The target was a bacterial putative metal-dependent hydrolase.

Target sequence: MLSSSDRRIYIEKIRQLPSQVRELVGELTDEQLYTHFLEGEWSVAQNVHHLVDSHMNTYIRMKLMLTEERPTLKPYDQAKWAELPDYQLPIETSLKLLEALHERWTALFESLSYEQWQHTGYHPEVGQIRVDDLLKSYAEHGEAHLDQIQRTLAAQ

Starting minibinder sequence: MSEPEELLRIFLRMDSEQRRYILRYVLLGDESPKARRAVRRARRRFRDEDEFRRFLRVLRNRFH

Predicted starting complex, target first:
Amino acid sequence: MLSSSDRRIYIEKIRQLPSQVRELVGELTDEQLYTHFLEGEWSVAQNVHHLVDSHMNTYIRMKLMLTEERPTLKPYDQAKWAELPDYQLPIETSLKLLEALHERWTALFESLSYEQWQHTGYHPEVGQIRVDDLLKSYAEHGEAHLDQIQRTLAAQ
Amino acid sequence: MSEPEELLRIFLRMDSEQRRYILRYVLLGDESPKARRAVRRARRRFRDEDEFRRFLRVLRNRFH
């Protein structure tokens, strides 16, 4: 279980992620956005669209965990989601979504009582998950994808 | 077949309990005795620490 000080640190990471992504990718050329500079890894654009997909899905999971008794959290196939046609949209669509989503998400995290942080859900592959697990995991997930984008651009 | 695909296939062939506790370690930071054992057992399947770190990165990037 996270301490209050750890929660504040992770919430700030969640708050800052959309501007960090926009700073990193907002002025890139199409070649920089769509080229797979590292074999077997996503392009910059795929990382951006995926951040929206994964964070929107988890935002909904959080609401289910706060409002239902131990809901089952359905896993999804992120590689197949990345093959759908909306990944061909300009990244600006996803940048705007990420910004709006994280505004709501940080407000929700900041509203939680001590008891609400302990609400649970069940993930068939991972087992029981608490709301504070989502905070830590997705703050780190955002950092991992920033790192992936930076590594991809460094390989150009 | 790319290295990330190869590493994922190694993971998918593991038993379900080992997969669960590796994912708990990677995604939730679970350091319970079960999670630590699952990670140690998984480490033995890889040549070196670099390959193992790439394996964990594949899992972090693939499962949600």
């Amino acid at each position: 279980m996270l301490s209050s000080s750890d929660r504040r640190i992770y919430i700030e990471k969640i708050r800052q992620l959309p501007s960090q992504v926009r700073e990193l990718v907002g002025e890139l050329t199409d070649e920089q956005l769509y080229t797979h500079f590292l074999e077997g890894e996503w392009s910059v654009a795929q990382n951006v669209h995926h951040l929206v997909d994964s964070h929107m899905n988890t935002y909904i999971r959080m609401k289910l965990m706060l409002t239902e008794e131990r809901p089952t959290l359905k896993p999804y196939d992120q590689a197949k989601w990345a093959e759908l046609p909306d990944y061909q949209l300009p990244i600006e669509t996803s940048l705007k979504l990420l910004e709006a989503l994280h505004e709501r998400w940080t407000a929700l995290f900041e509203s939680l009582s001590y008891e609400q942080w302990q609400h649970t859900g069940y993930h068939p592959e991972v087992g029981q998950i608490r709301v504070d697990d989502l905070l830590k995991s997705y703050a780190e997930h955002g950092e991992a994808h920033l790192d992936q984008i930076q590594r991809t651009l460094a390989a150009q | 077949m790319s290295e990330p695909e190869e590493l994922l296939r190694i993971f998918l062939r593991m038993d379900s309990e080992q997969r669960r506790y590796i994912l708990r370690y990677v995604l939730l930071g679970d350091e319970s005795p079960k999670a630590r054992r699952a990670v140690r057992r998984a480490r033995r399947r890889f040549r070196d620490e670099d390959e193992f770190r790439r394996f964990l990165r594949v899992l972090r990037n693939r499962f949600h």

All structures and binding outcomes described here were predicted by computation rather than measured.

The first variant swapped R to L at position 20, in the binder's second helix. R20 had hydrogen-bonded to target Y122 and the backbone of P124, and rested against V126. Compared with the parent sequence (the best design so far), the swap was predicted to reduce affinity and was dropped. L20 kept only the V126 contact, suggesting that a short, branched side chain could not make up for the lost hydrogen bonds.

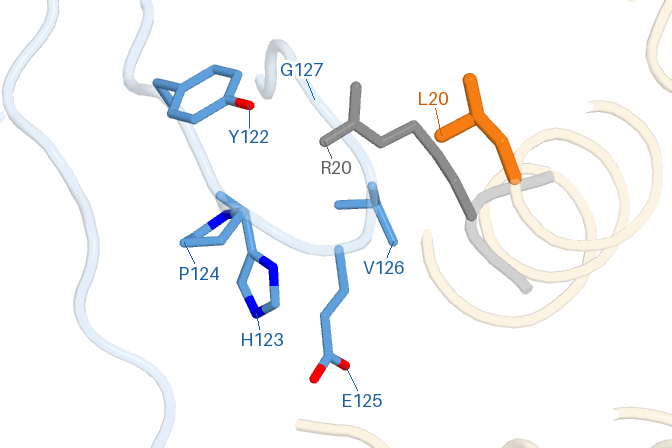
R to L at position 20, with the old side chain in gray, the new one in orange and target residues Y122 to G127 in blue. Each close-up shows one of several predicted models, with close polar atoms joined by dashes; some don't hold up in repeat predictions, and the text doesn't count them.

The next variant replaced the same hydrogen-bonding arginine, swapping R to M at position 20. Predicted binding was about equivalent to that of the parent sequence, which was retained. M20 also touched only target V126, so the contacts did not explain its advantage over leucine. Its flexible, unbranched chain may have better mimicked the arginine stem.

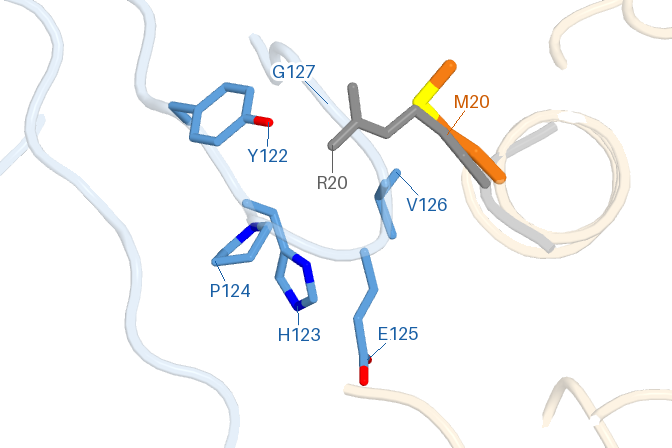
R to M at position 20, beside target Y122, P124 and V126.

A swap of L to V at position 28 shortened a second-helix side chain that lay against target V126 and I129. Carrying it, the binder formed a weaker modelled interaction than the parent sequence, and leucine stayed. V28 kept those partners and added target D133. The loss was therefore not evident from the contacts, although the smaller valine may have filled the space less well.

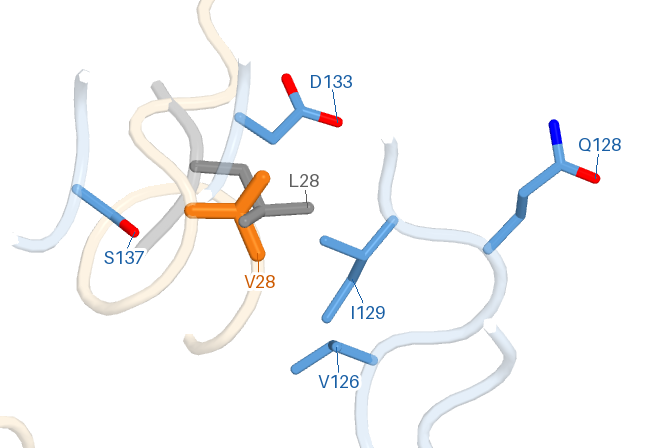
L to V at position 28, near target V126, I129 and D133.

In the first helix, P to Y at position 4 replaced a residue with no stable target contact. The prediction left the binder about as potent at binding as the parent sequence, and the swap was not adopted. Y4 found no lasting partner either, which probably explained why the added ring mattered little.

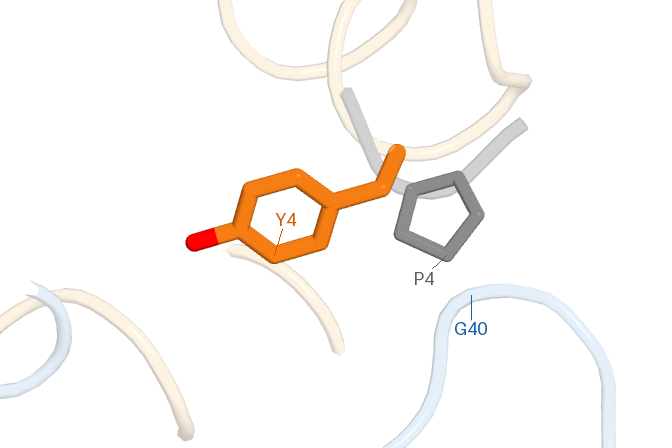
P to Y at position 4, near target G40.

One variant combined R to K at position 20 with R to K at position 24. Both arginines lay against target V126, with R20 hydrogen-bonding to Y122 and the P124 backbone, and R24 to the backbone of V126 and Q128. The pair was predicted to reduce affinity sharply relative to the parent sequence and was discarded. No reliable bound structure emerged. Lysine keeps the charge but lacks arginine's broad hydrogen-bonding group, so charge alone appeared insufficient, though neither swap could be blamed individually.

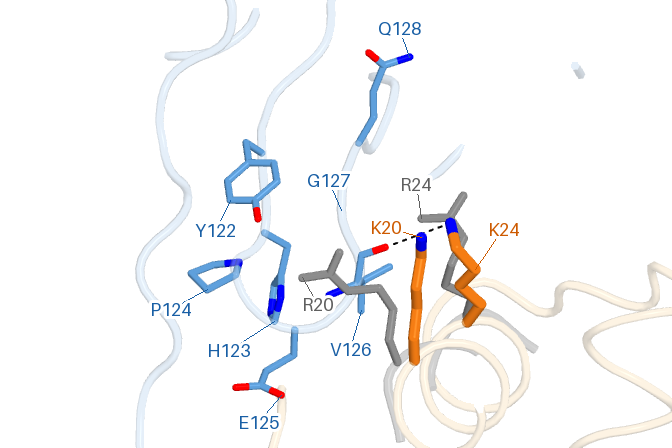
R to K at positions 20 and 24, alongside target Y122 to Q128.

A single swap, R to V at position 24, removed the side chain that reached the backbone of target V126 and Q128. Computed binding was far weaker than for the parent sequence, so R24 was kept. The binder could not be placed with confidence, consistent with the arginine acting as an anchor. Valine's side chain is short and cannot donate hydrogen bonds.

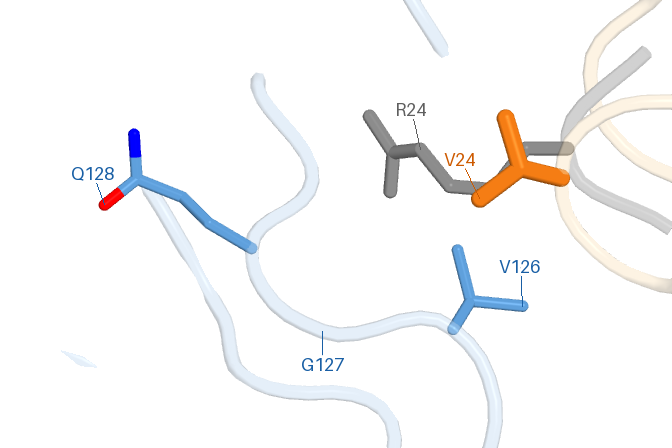
R to V at position 24, beside target V126, G127 and Q128.

Swapping R to F at position 20 put an aromatic ring where arginine had engaged target Y122, P124 and V126. With this swap, the binder's predicted interaction was much weaker than that of the parent sequence, and the variant was set aside. Its binding position was uncertain. Since methionine had been tolerated without the hydrogen bonds, the ring's rigid bulk was the likelier problem.

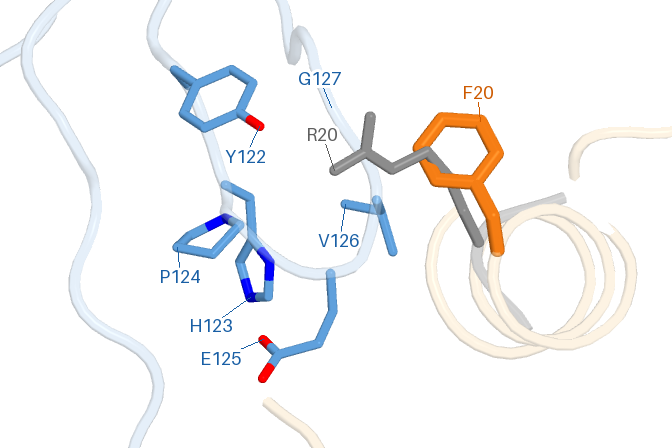
R to F at position 20, with target Y122, P124 and V126.

L to H at position 27 altered a second-helix residue whose backbone hydrogen-bonded to target S137. The modelled binder was roughly as potent at binding as the parent sequence, which remained in place. H27 kept that bond, and binder R20 gained one to the backbone of target E125. A contact made through the main chain presumably depended little on the side chain.

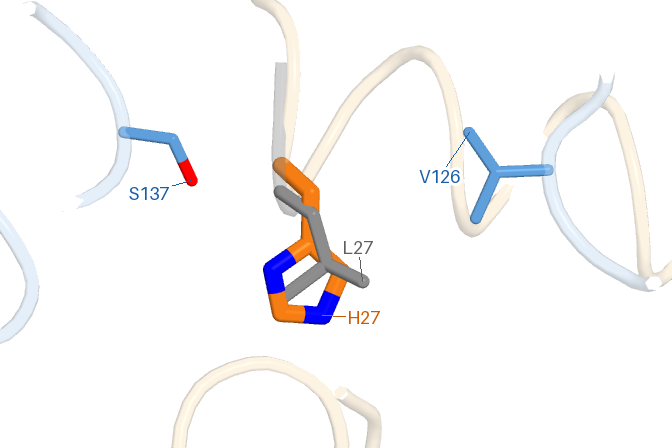
L to H at position 27, near target V126 and S137.

In the fourth helix, R to M at position 60 replaced an arginine that only grazed target S137, E140, H141 and A144. The swap was predicted to enhance affinity over the parent sequence and was carried forward. M60 settled against target A144, whose methyl group plausibly suited a nonpolar neighbour better than a charged one. Elsewhere, binder R57 gained contact with target R151, and binder N61 a hydrogen bond to target Q148. The backbone of binder H64 traded target H123 for Y138, while binder F63 eased away from target E125.

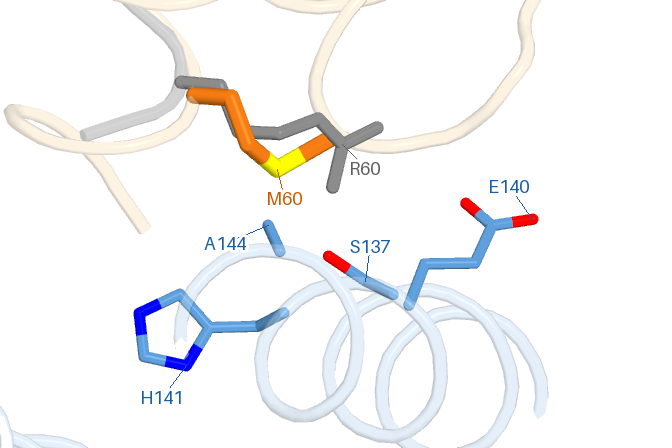
R to M at position 60, facing target S137, E140, H141 and A144.

F to A at position 63 removed a ring in the binder's terminal loop that now merely brushed target Q78 and E125. Against the parent sequence, predicted binding was stronger, and the swap was kept. A63 fitted against target Y76 and Q78, and its backbone hydrogen-bonded to Q78. The backbone bond of binder N61 moved from target Q78 to H145, binder H64 left target Y138 and regained H123, and binder L28 reached target D133. Shedding a poorly engaged ring may have let the tail seat more closely.

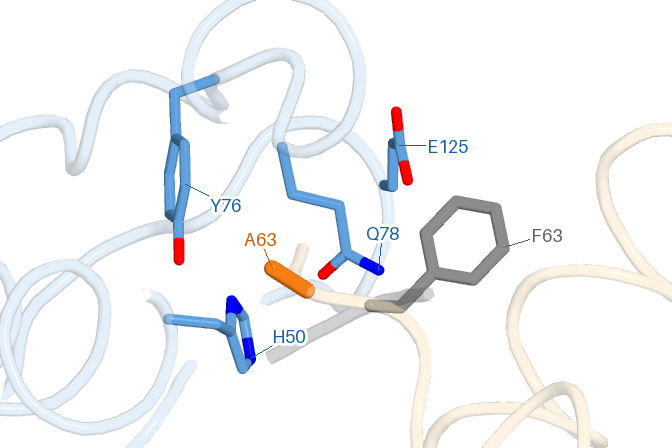
F to A at position 63, among target H50, Y76, Q78 and E125.

H to I at position 64 changed the binder's terminal residue, whose backbone hydrogen-bonded to target R61 and H123. Carrying isoleucine, the binder formed a stronger computed interaction than the parent sequence and became the new parent. I64 preserved those bonds and added packing against target H123 and V126. The gain probably came from this extra nonpolar contact.

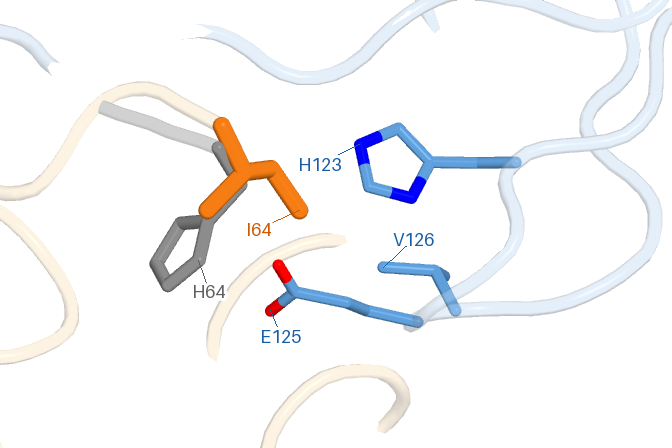
H to I at position 64, beside target H123, E125 and V126.

L to I at position 28 moved the branch point of a side chain that now touched target V126 and D133. The binder was expected to be about as potent at binding as the parent sequence, and L28 was retained. I28 contacted only D133. Its unchanged nonpolar volume may have mattered more than its exact partners.

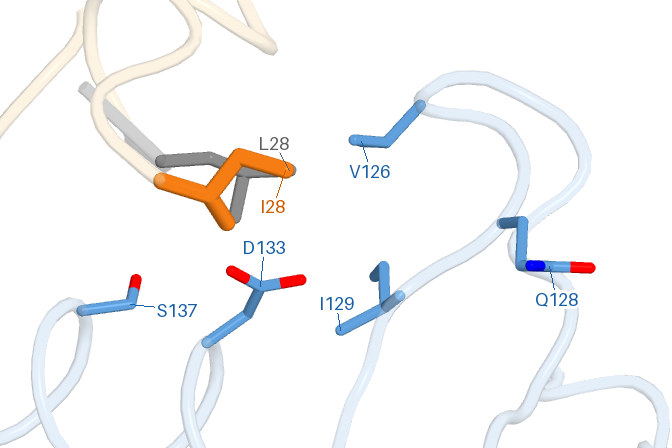
L to I at position 28, near target V126, I129 and D133.

R to Y at position 24 replaced the arginine that lay on target V126 and bonded to the V126 and Q128 backbone. Compared with the parent sequence, this was predicted to reduce affinity greatly, and it was not kept. Modelling gave no dependable complex. Although large and able to hydrogen-bond, tyrosine apparently could not reproduce arginine's geometry against the target backbone.

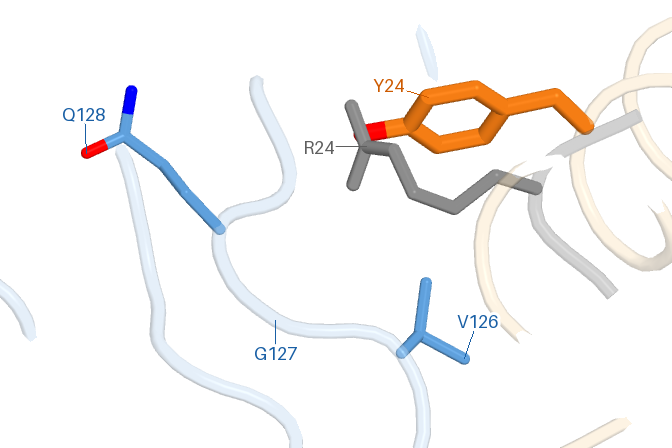
R to Y at position 24, with target V126, G127 and Q128.

N to G at position 61 removed a fourth-helix side chain of the binder that had leaned on target H145 and hydrogen-bonded to Q148. Modelled binding was weaker than for the parent sequence, and the swap was dropped. G61 retained only a main-chain bond to H145. The missing side-chain contacts were a likely cause, and glycine may also have loosened the helix.

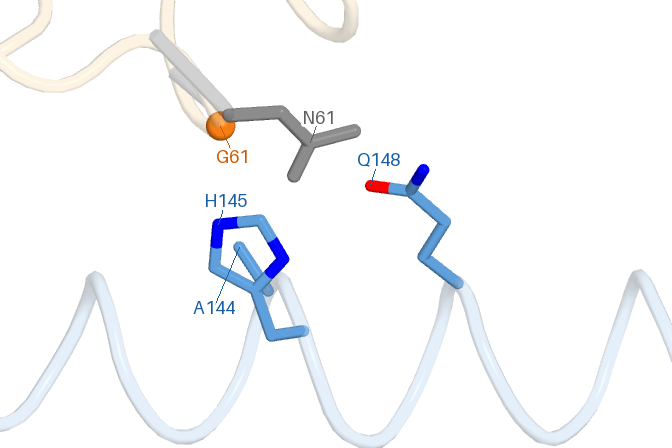
N to G at position 61, beside target A144, H145 and Q148.

L to G at position 28 deleted the side chain resting on target V126 and D133. The resulting binder formed a far weaker predicted interaction than the parent sequence and was discarded. No bound arrangement could be assigned reliably. Together with the valine and isoleucine results, this suggested a need for leucine-sized bulk, with glycine's flexibility perhaps adding to the cost.

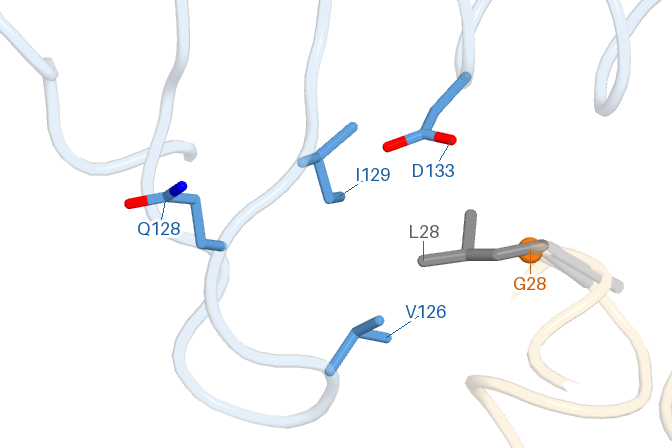
L to G at position 28, with the variant overlaid on the parent's pose near target V126, I129 and D133.

S to Y at position 2 enlarged a residue in the binder's opening loop that touched target E39. The swap was predicted to render the binder less potent at binding than the parent sequence, so serine stayed. Y2 made no persistent contact, and binder E3 came close to target E39. Both the lost contact and repulsion between these acidic residues could have contributed.

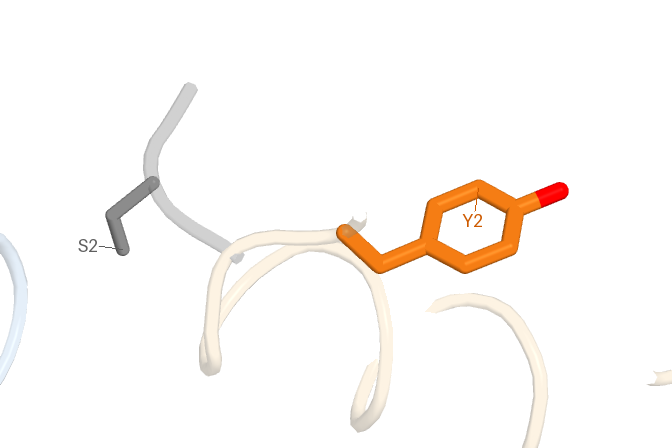
S to Y at position 2, with the parent binder overlaid on the variant's pose and no target residue near enough to be drawn.

Another variant paired S to L at position 2 with I to T at position 64. S2 had touched target E39, while I64 had nestled against target H123 and V126. Together the swaps were predicted to reduce affinity relative to the parent sequence, and neither was adopted. L2 had no stable partner. T64 kept the backbone bonds to target R61 and H123 but exchanged its packing for a side-chain hydrogen bond to H123. Lost packing at either end of the binder could have been responsible.

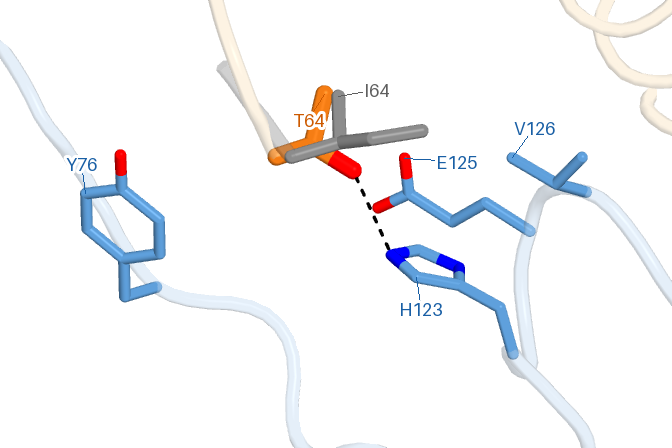
I to T at position 64, among target Y76, H123, E125 and V126.

L to H at position 27 was then combined with N to L at position 61. Binder L27 had bonded through its backbone to target S137, and binder N61 had engaged target H145 and Q148. Predicted binding was stronger than for the parent sequence, and both swaps were kept. H27 preserved the S137 bond. L61 spread across target A144, H145 and Q148, its backbone bond shifting from H145 to Q78, while binder A63 lost contact with target Y76. Broader nonpolar packing was a plausible explanation, since the position 27 swap had been neutral in an earlier parent, but the leucine was never tested alone.

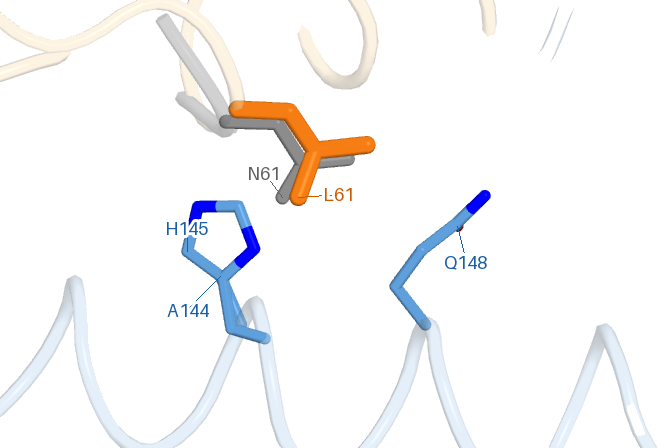
N to L at position 61, facing target A144, H145 and Q148.

This variant was the best design overall, with a confidently modelled interface and far stronger predicted binding than the start. It carried H27, M60, L61, A63 and I64.

Final sequence: MSEPEELLRIFLRMDSEQRRYILRYVHLGDESPKARRAVRRARRRFRDEDEFRRFLRVLMLRAI

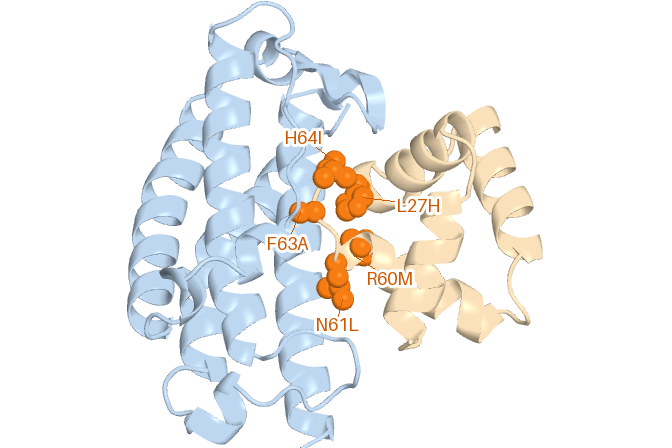
The final complex, with the target in pale blue, the binder in pale orange and side chains that differ from the start as orange spheres.

Against this target, the predictions favored a binder whose second helix gripped the target's Y122 to Q128 segment, centred on V126. They favored arginine at binder position 24 to hydrogen-bond to the target backbone, a long, flexible arginine or methionine at position 20, and the nonpolar bulk of leucine or isoleucine at position 28. Position 27 bonded through its backbone and accepted leucine or histidine. Near the binder's C-terminus, they favored nonpolar side chains sized to each site: methionine at 60 against target A144, alanine at 63 beside target Q78, and isoleucine at 64 against target H123 and V126. Leucine at 61, lying across target A144, H145 and Q148, was favored in combination with binder H27.

The largest predicted losses came from valine or tyrosine at binder position 24, lysine at both 20 and 24, phenylalanine at 20 and glycine at 28. The predictions also disfavored leucine at 20, valine at 28, glycine at 61, tyrosine at 2, and leucine at 2 paired with threonine at 64.